# A nanobody against an Mss4-like protein

The site on this yeast Mss4-like protein posed a mixed chemical problem. Exposed backbone and hydrophobic side chains lay among charged loops, so a binder had to cover greasy surface without stranding polar groups away from water. All structures and binding effects described here came from computation, not measurement.

Target sequence: MPIKSYSDLGGKWPTGIVRCPFDSCNTRIIALTPQLASTEVLLENAPSMAAQGKSFLQVNDVWDFDNVGVSRTAPDLEKSEAVGQLSKVERLLICGECDKGPIGFAGYVNAQDSDVKNLRYYLSCDTVKYDV

Starting nanobody: EVQLLESGGGEVQPGGSLRLSCAASGFTLSSSSTHWYRQAPGKQREWVSTIFGSGVTYYASSVKGRFTISRDNAKNTLYLQMSSLRAEDTAVYYCAKSAFFKVRKETQDYWGQGTLVTVKP

Predicted structure:
């Protein structure tokens, strides 16, 4: 099955596998399910990802990822505007196999929150590839 | 074997500039994410800046606009150009590879020995 880009999907979300986009890696990142696809959102103020694009999938539980790295450091957004539901972007995401990225970001809905179980994760649609 | 060796630290007046270098071996900077951290006496190690293999960069708010992370792929060397230095920038600066928590995998972090930057009062 050919690996497809976000633009190749043409606005449709088949089931399959979200894979690392980086050369010689191709590891499984997360299952592409109707539930995950339904989370698609446009985030105008999102941090810069490895590929250009403003469309993201929301992942509510880090353990839904088969393979991801989450930064221990928090990028600081100087903007006054929220990023989707997030008042604070806290983490950057990479491929856990090849260490390349960023492929996504995470943060808190409440700027005062510091409990890592409350992180909300966003995966860049344009950065990852689709094995569908 | 991954190794990271910082250099370029020293004493500088407030408002001054300094460039730190980190010579990397055992991996290619352009295919990895690499970082600068700093640690002031008695404080926890603090993230400063990151550059990804893609070239995307990020900065802590305390240094954004004053510090620039860059790399020279031919020399496999990471840089931190620091300007408009302040007393609160005084710290030991470290370069690091792969400071990420990995789901379902063990995390392996690599750190340099550090280089001291002192901004005189």
């Amino acid at each position: 099955m050919p690996i497809k880009s976000y633009s190749d999907l043409g606005g449709k979300w088949p089931t399959g596998i979200v894979r690392c986009p980086f050369d010689s890696c191709n590891t499984r990142i997360i299952a592409l399910t109707p539930q995950l696809a339904s989370t698609e959102v446009l985030l105008e103020n999102a941090p810069s990802m490895a590929a250009q694009g403003k469309s993201f999938l929301q992942v509510n539980d880090v353990w839904d990822f088969d393979n991801v790295g989450v930064s221990r450091t928090a990028p600081d957004l100087e903007k006054s505007e929220a990023v989707g539901q997030l008042s604070k972007v806290e983490r950057l995401l990479i491929c856990g196999e090849c260490d390349k990225g960023p492929i996504g970001f995470a943060g808190y809905v409440n700027a005062q929150d510091s409990d890592v179980k409350n992180l909300r994760y966003y995966l860049s649609c344009d950065t990852v590839k689709y094995d569908v | 074997e991954v190794q990271l060796l910082e250099s370029g630290g020293g004493e500088v007046q407030p408002g001054g500039s300094l460039r730190l270098s980190c010579a990397a071996s055992g991996f290619t900077l352009s295919s990895s994410s690499t970082h600068w951290y700093r640690q002031a006496p008695g404080k926890q190690r603090e993230w400063v800046s990151t550059i990804f293999g893609s070239g995307v960069t990020y900065y802590a708010s305390s240094v954004k606009g004053r510090f620039t992370i860059s790399r020279d792929n031919a020399k496999n060397t990471l840089y931190l150009q620091m300007s408009s230095l302040r007393a609160e920038d005084t710290a030991v600066y470290y370069c690091a590879k792969s400071a990420f928590f990995k789901v379902r995998k063990e995390t392996q972090d690599y750190w340099g020995q550090g280089t001291l930057v002192t901004v005189k009062p």

Numbering runs sequentially along each chain, without an antibody scheme. Each design was made from, and compared with, the best so far, called the reference. Mutations are always the binder's.

## CDR3 and its surroundings

A99L with R104H: predicted binding improved over the starting nanobody. Binder L99 kept alanine's backbone hydrogen bond with target R72. H104 retained contact with target D66 and the bond to F65's backbone, but traded a bond to W63's backbone for packing against that residue. A compact ring may suit the neighbouring tryptophan, though neither mutation was isolated. Both were carried forward.

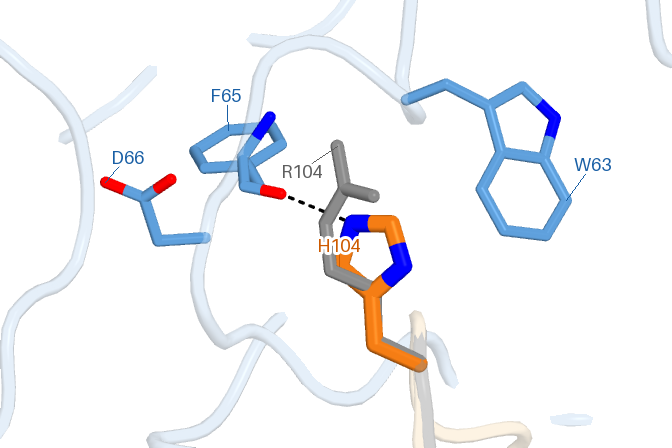
R104H is shown with the old side chain gray, the new one orange, and target W63, F65 and D66 blue. Throughout, dashed lines are the polar contacts of just the one model drawn; the discussion ignores those that don't recur across predictions.

The V103N/D109G variant's predicted affinity sank far below the reference, and no reliable binding mode emerged. Binder V103 had rested against target W63 and V68, while binder D109 had formed a salt bridge with target R72. Placing a polar amide on hydrophobic surface and removing a charge pair could each have hurt.

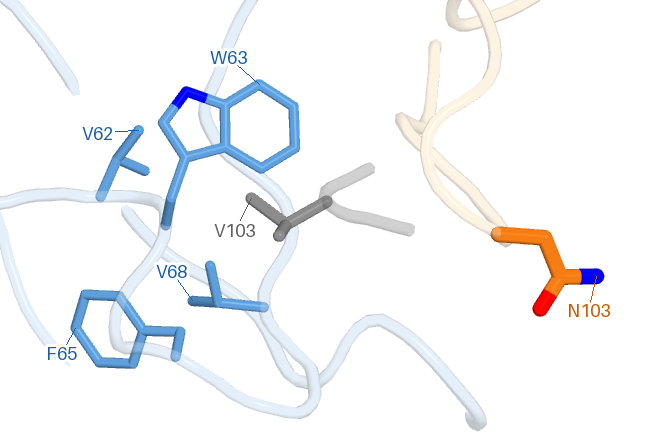
V103N is overlaid on the earlier design's pose, beside target V62, W63, F65 and V68.

Once S33H, H104Y and K105L were made, the binder was expected to grip far more loosely. H33 gained contacts with target I94 and D99, and Y104 bonded to target W63's backbone but lost F65 and D66. L105 still touched target G96 but could not replace lysine's salt bridge to E97. These losses may have outweighed the gains.

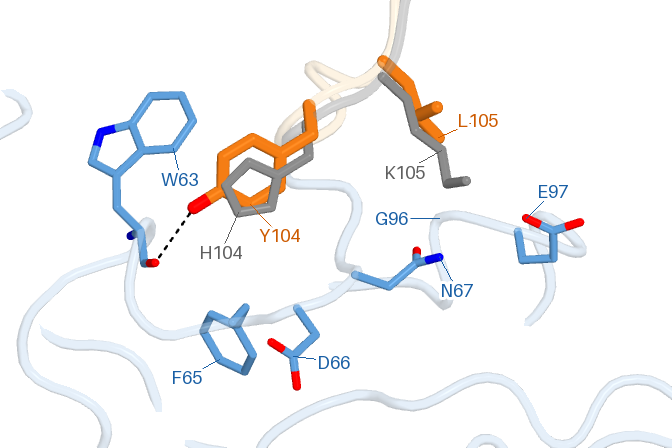
H104Y and K105L appear with target W63, F65, D66, G96 and E97.

## The CDR2 tip, together with CDR3

G53A with S54T: modelled binding improved, and both mutations entered the reference. A53 grazed target K100, where glycine had made no lasting contact. T54 kept serine's hydrogen bond to the backbone of target G101 and shifted its packing from A50 to F22. Threonine adds a methyl group while preserving the hydroxyl, which plausibly suited this spot, although A53 may also have contributed.

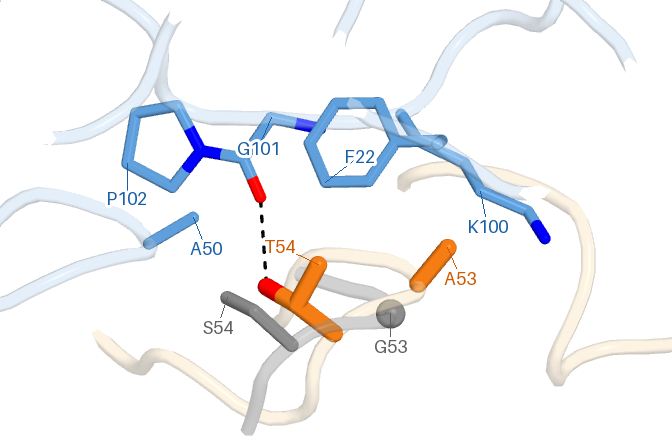
S54T and G53A appear with target F22, A50, K100 and G101.

Computed affinity for T54I/F100M/D109G fell far below the reference, with no dependable pose. Isoleucine lacked the hydroxyl for bonding to target G101, and glycine lacked the charge for target R72. Methionine replaced a ring that had covered target G69, V70, S71 and I94. Any of these could have mattered.

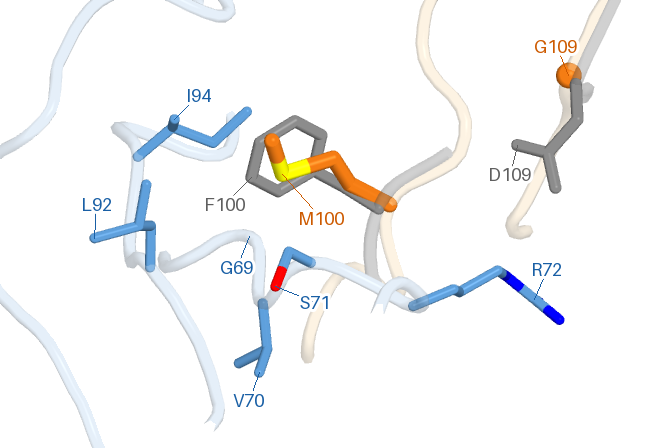
F100M and D109G are shown near target V70, S71, R72 and I94.

With T54H, F101H and K105N in place, the predicted grip was much looser, and the binder could not be placed with confidence. The mutations removed threonine from beside target F22, put a more polar ring where phenylalanine had met target W63, and neutralized the partner of target E97.

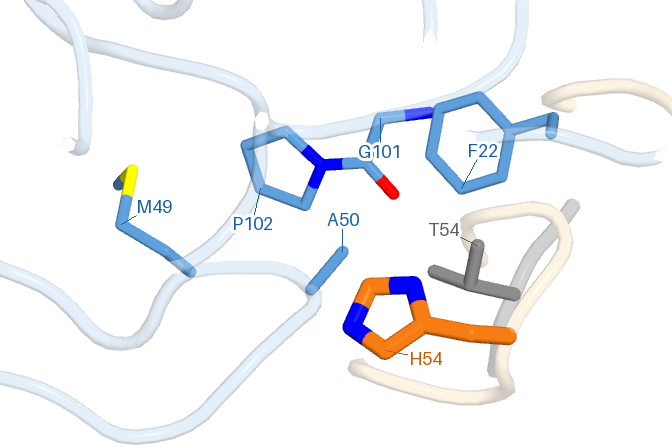
T54H is shown near target F22, A50 and G101.

T54Y with K105S: predicted binding deteriorated sharply. Y54 still reached target F22 but lost the bond to G101, probably because tyrosine holds its hydroxyl much farther out. S105, short and uncharged, lost the salt bridge to target E97, and binder S61 lost a backbone bond with target D76.

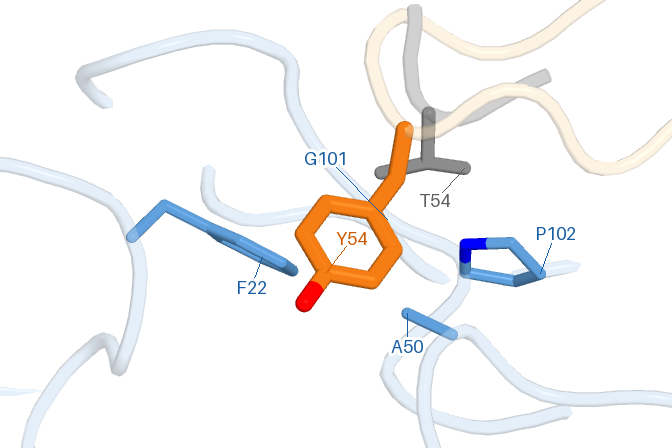
T54Y appears with target F22, A50, G101 and P102.

## The strand edge and target W63

The L99G/F101H variant's modelled affinity dropped far below the reference. Both positions kept their backbone bonds, to target R72 and V70 respectively, but H101 no longer lay against target W63. Backbone pairing alone was apparently insufficient, and glycine may also have made the loop more flexible.

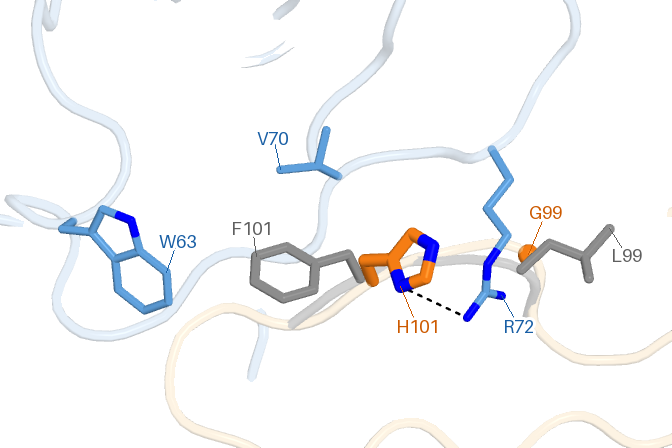
F101H and L99G appear with target W63, V70 and R72.

After F101R and K102D, the binder was predicted to hold far more weakly, and its placement was uncertain. Arginine put a charge where phenylalanine had contacted target W63. Binder K102 had bonded to target G96's backbone and paired with D99, so aspartate probably turned attraction into repulsion.

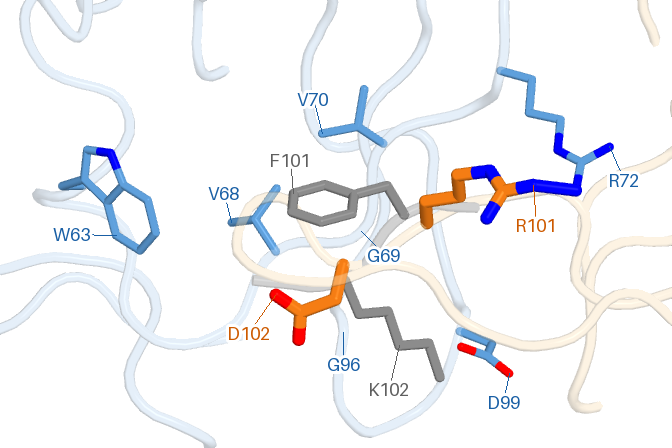
F101R and K102D are shown near target W63, V70, G96 and D99.

A53H with V103M: computed binding deteriorated, though less severely. M103 preserved valine's contacts with target V62, W63 and V68, and H53 reached target F22, K100 and G101. However, binder T54 lost target F22, and binder F101 lost target W63. The larger side chains may have displaced their neighbours.

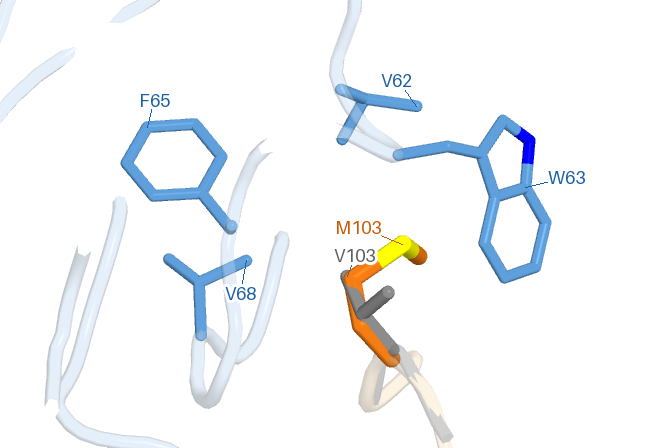
V103M appears with target V62, W63, F65 and V68.

## The CDR2 aromatics and other contacts

Predicted affinity for Y58G/V103F sank far below the reference. Glycine gave up tyrosine's packing against target P47, L77, L92 and P102, and its bond to S48's backbone. F103 added contact with target V70 but lost the backbone bond with V68, while binder F101 again left target W63, suggesting crowding.

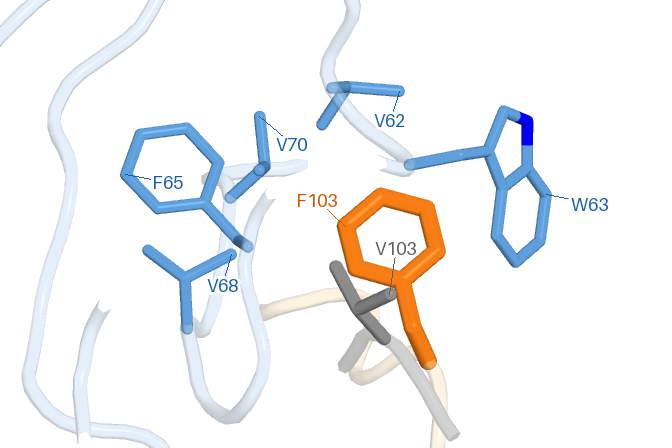
V103F appears with target V62, W63, V68 and V70.

Once Y58T, H104Y and D109L were introduced, the expected grip weakened greatly. No trustworthy pose was available, so only the old contacts offered clues. Threonine was probably too short to replace binder Y58, leucine could not form a salt bridge with target R72, and tyrosine may have disturbed the bond to target F65.

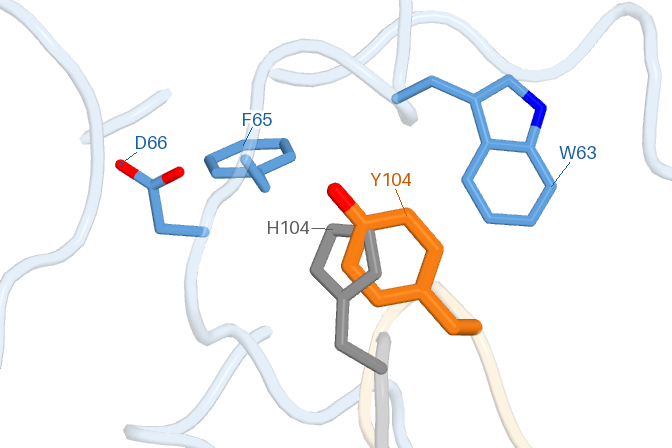
H104Y is shown near target W63, F65 and D66.

F52V with T54S: modelled binding deteriorated greatly. Binder F52 had spanned target L92, I94, G101 and P102, whereas valine reached only P102. S54 kept its bond to target G101 but lost F22. Both mutations removed carbon from the interface, probably leaving hydrophobic surface poorly covered.

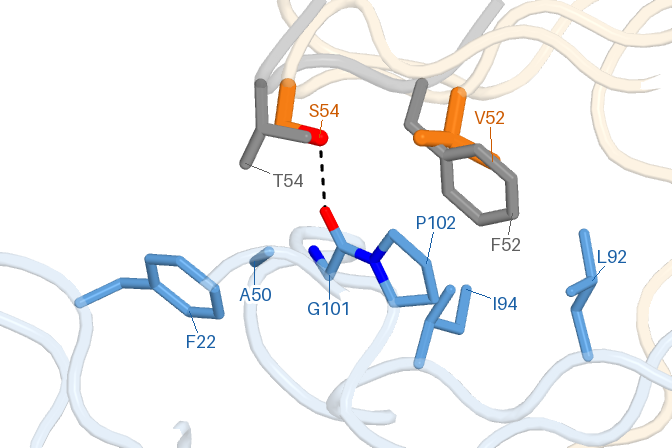
F52V and T54S appear with target F22, L92, I94, G101 and P102.

## CDR1 and the target's charged loop

The S31D/S33T/T107S variant's predicted affinity rose above the reference, and all three mutations were kept. Binder S31 had only brushed target C98 and D99, whereas D31 formed a salt bridge with target K100, against which binder A53 now settled. T33 remained in marginal contact, and S107 lost a faint touch on target R72. The new charge pair was a plausible contributor, but it was not tested alone.

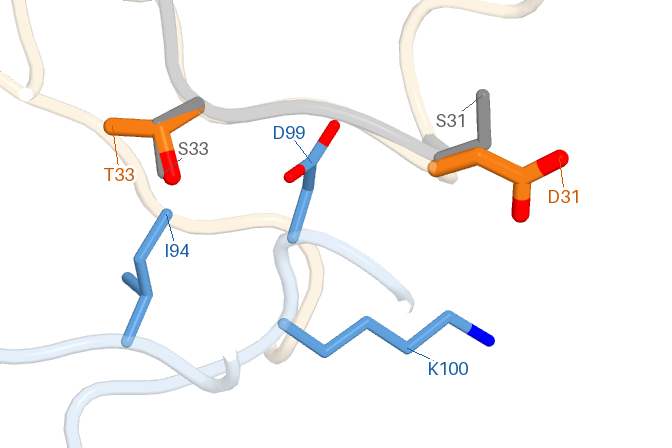
S31D and S33T appear with target I94, D99 and K100.

With T33K and A53Q, the binder was modelled to grip far more loosely. K33 pressed against target I94 and D99 without forming a salt bridge, and Q53 added a bond to that aspartate's backbone. Binder Y58 shifted from target P47 to P102. The contacts did not clearly explain the decline, although partly burying lysine's charge could have been costly.

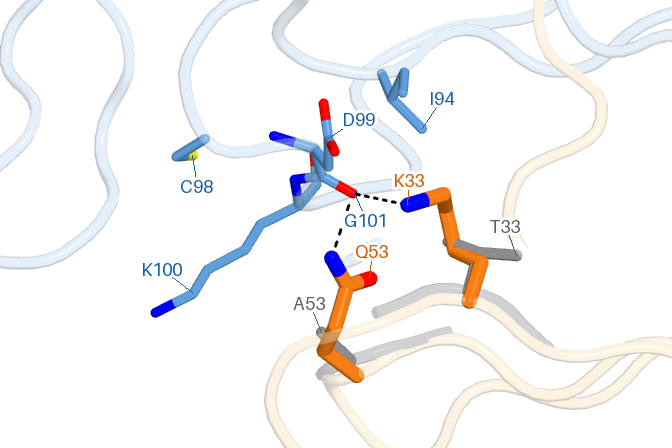
A53Q and T33K appear with target I94, D99 and K100.

## Binder position 100 and the rim

Y59R with F100L: predicted binding fell steeply. R59 replaced tyrosine's glancing contacts with a salt bridge to target E78. L100 kept target I94 and gained a backbone bond to R72, but no longer covered G69, V70 and S71. A flat ring probably fitted this strand better than branched leucine.

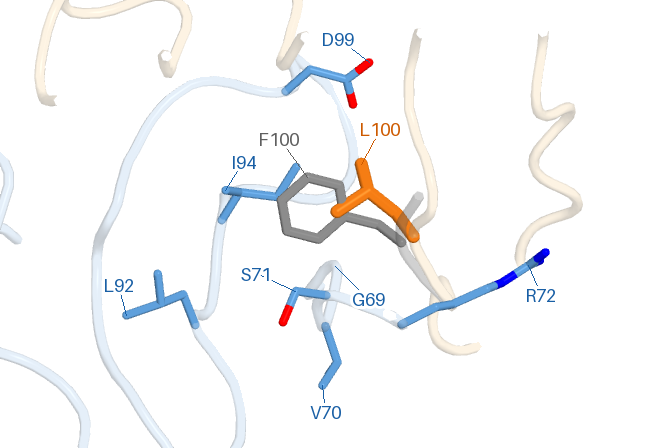
F100L appears with target G69, V70, S71, R72 and I94.

The F100L/D109S variant's computed affinity dropped far below the reference. Here L100 contacted target V70 and R91 but left G69, S71 and I94. S109 only skimmed target R72, without the salt bridge, and binder V103 lost target V62. New contacts between binder S61 and target D76 apparently did not compensate.

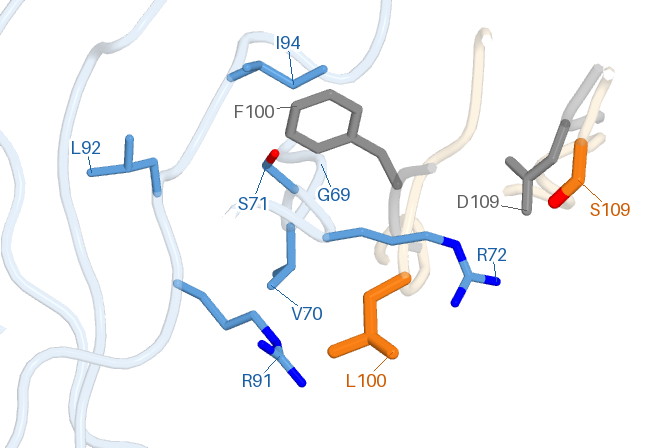
F100L and D109S appear with target V70, R72, R91 and I94.

## The whole interface

The best design combined S31D, S33T, G53A, S54T, A99L, R104H and T107S, and was predicted to bind far better than the start.

Final sequence: EVQLLESGGGEVQPGGSLRLSCAASGFTLSDSTTHWYRQAPGKQREWVSTIFATGVTYYASSVKGRFTISRDNAKNTLYLQMSSLRAEDTAVYYCAKSLFFKVHKESQDYWGQGTLVTVKP

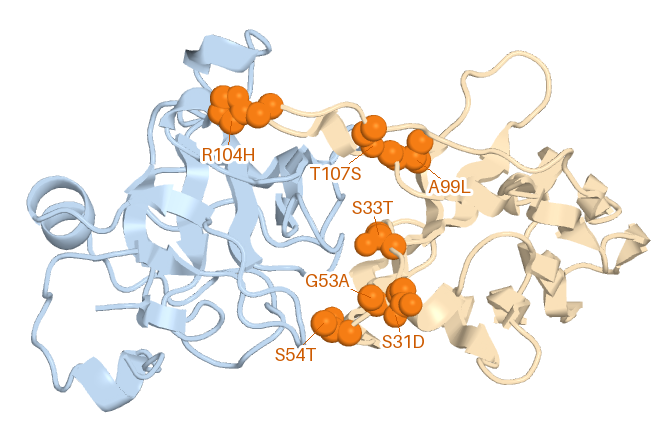
The final complex is shown with the target pale blue, the binder pale orange, and side chains changed from the start as orange spheres.

Because mutations always came in groups, the preferences at single positions remained inferences. The predictions favored a CDR3 whose backbone paired with target V68, V70 and R72, with binder F100 covering the strand and F101, compact V103 and H104 gathered around target W63. In CDR2, they favored aromatic F52 and Y58 over the patch around target L92, a small residue at binder position 53, and threonine's hydroxyl and methyl at 54. Binder framework residues Y37 and W47 also met target T73, but were never varied.

Around this core, the predictions favored complementary charges: binder D31 with target K100, binder K102 and K105 with target D99 and E97, and binder D109 with target R72. They disfavored designs that removed these charge pairs, made the central aromatics smaller or more polar, put a polar group at binder position 103, or added bulky side chains at 33, 53, 54 or 103, even when new contacts appeared.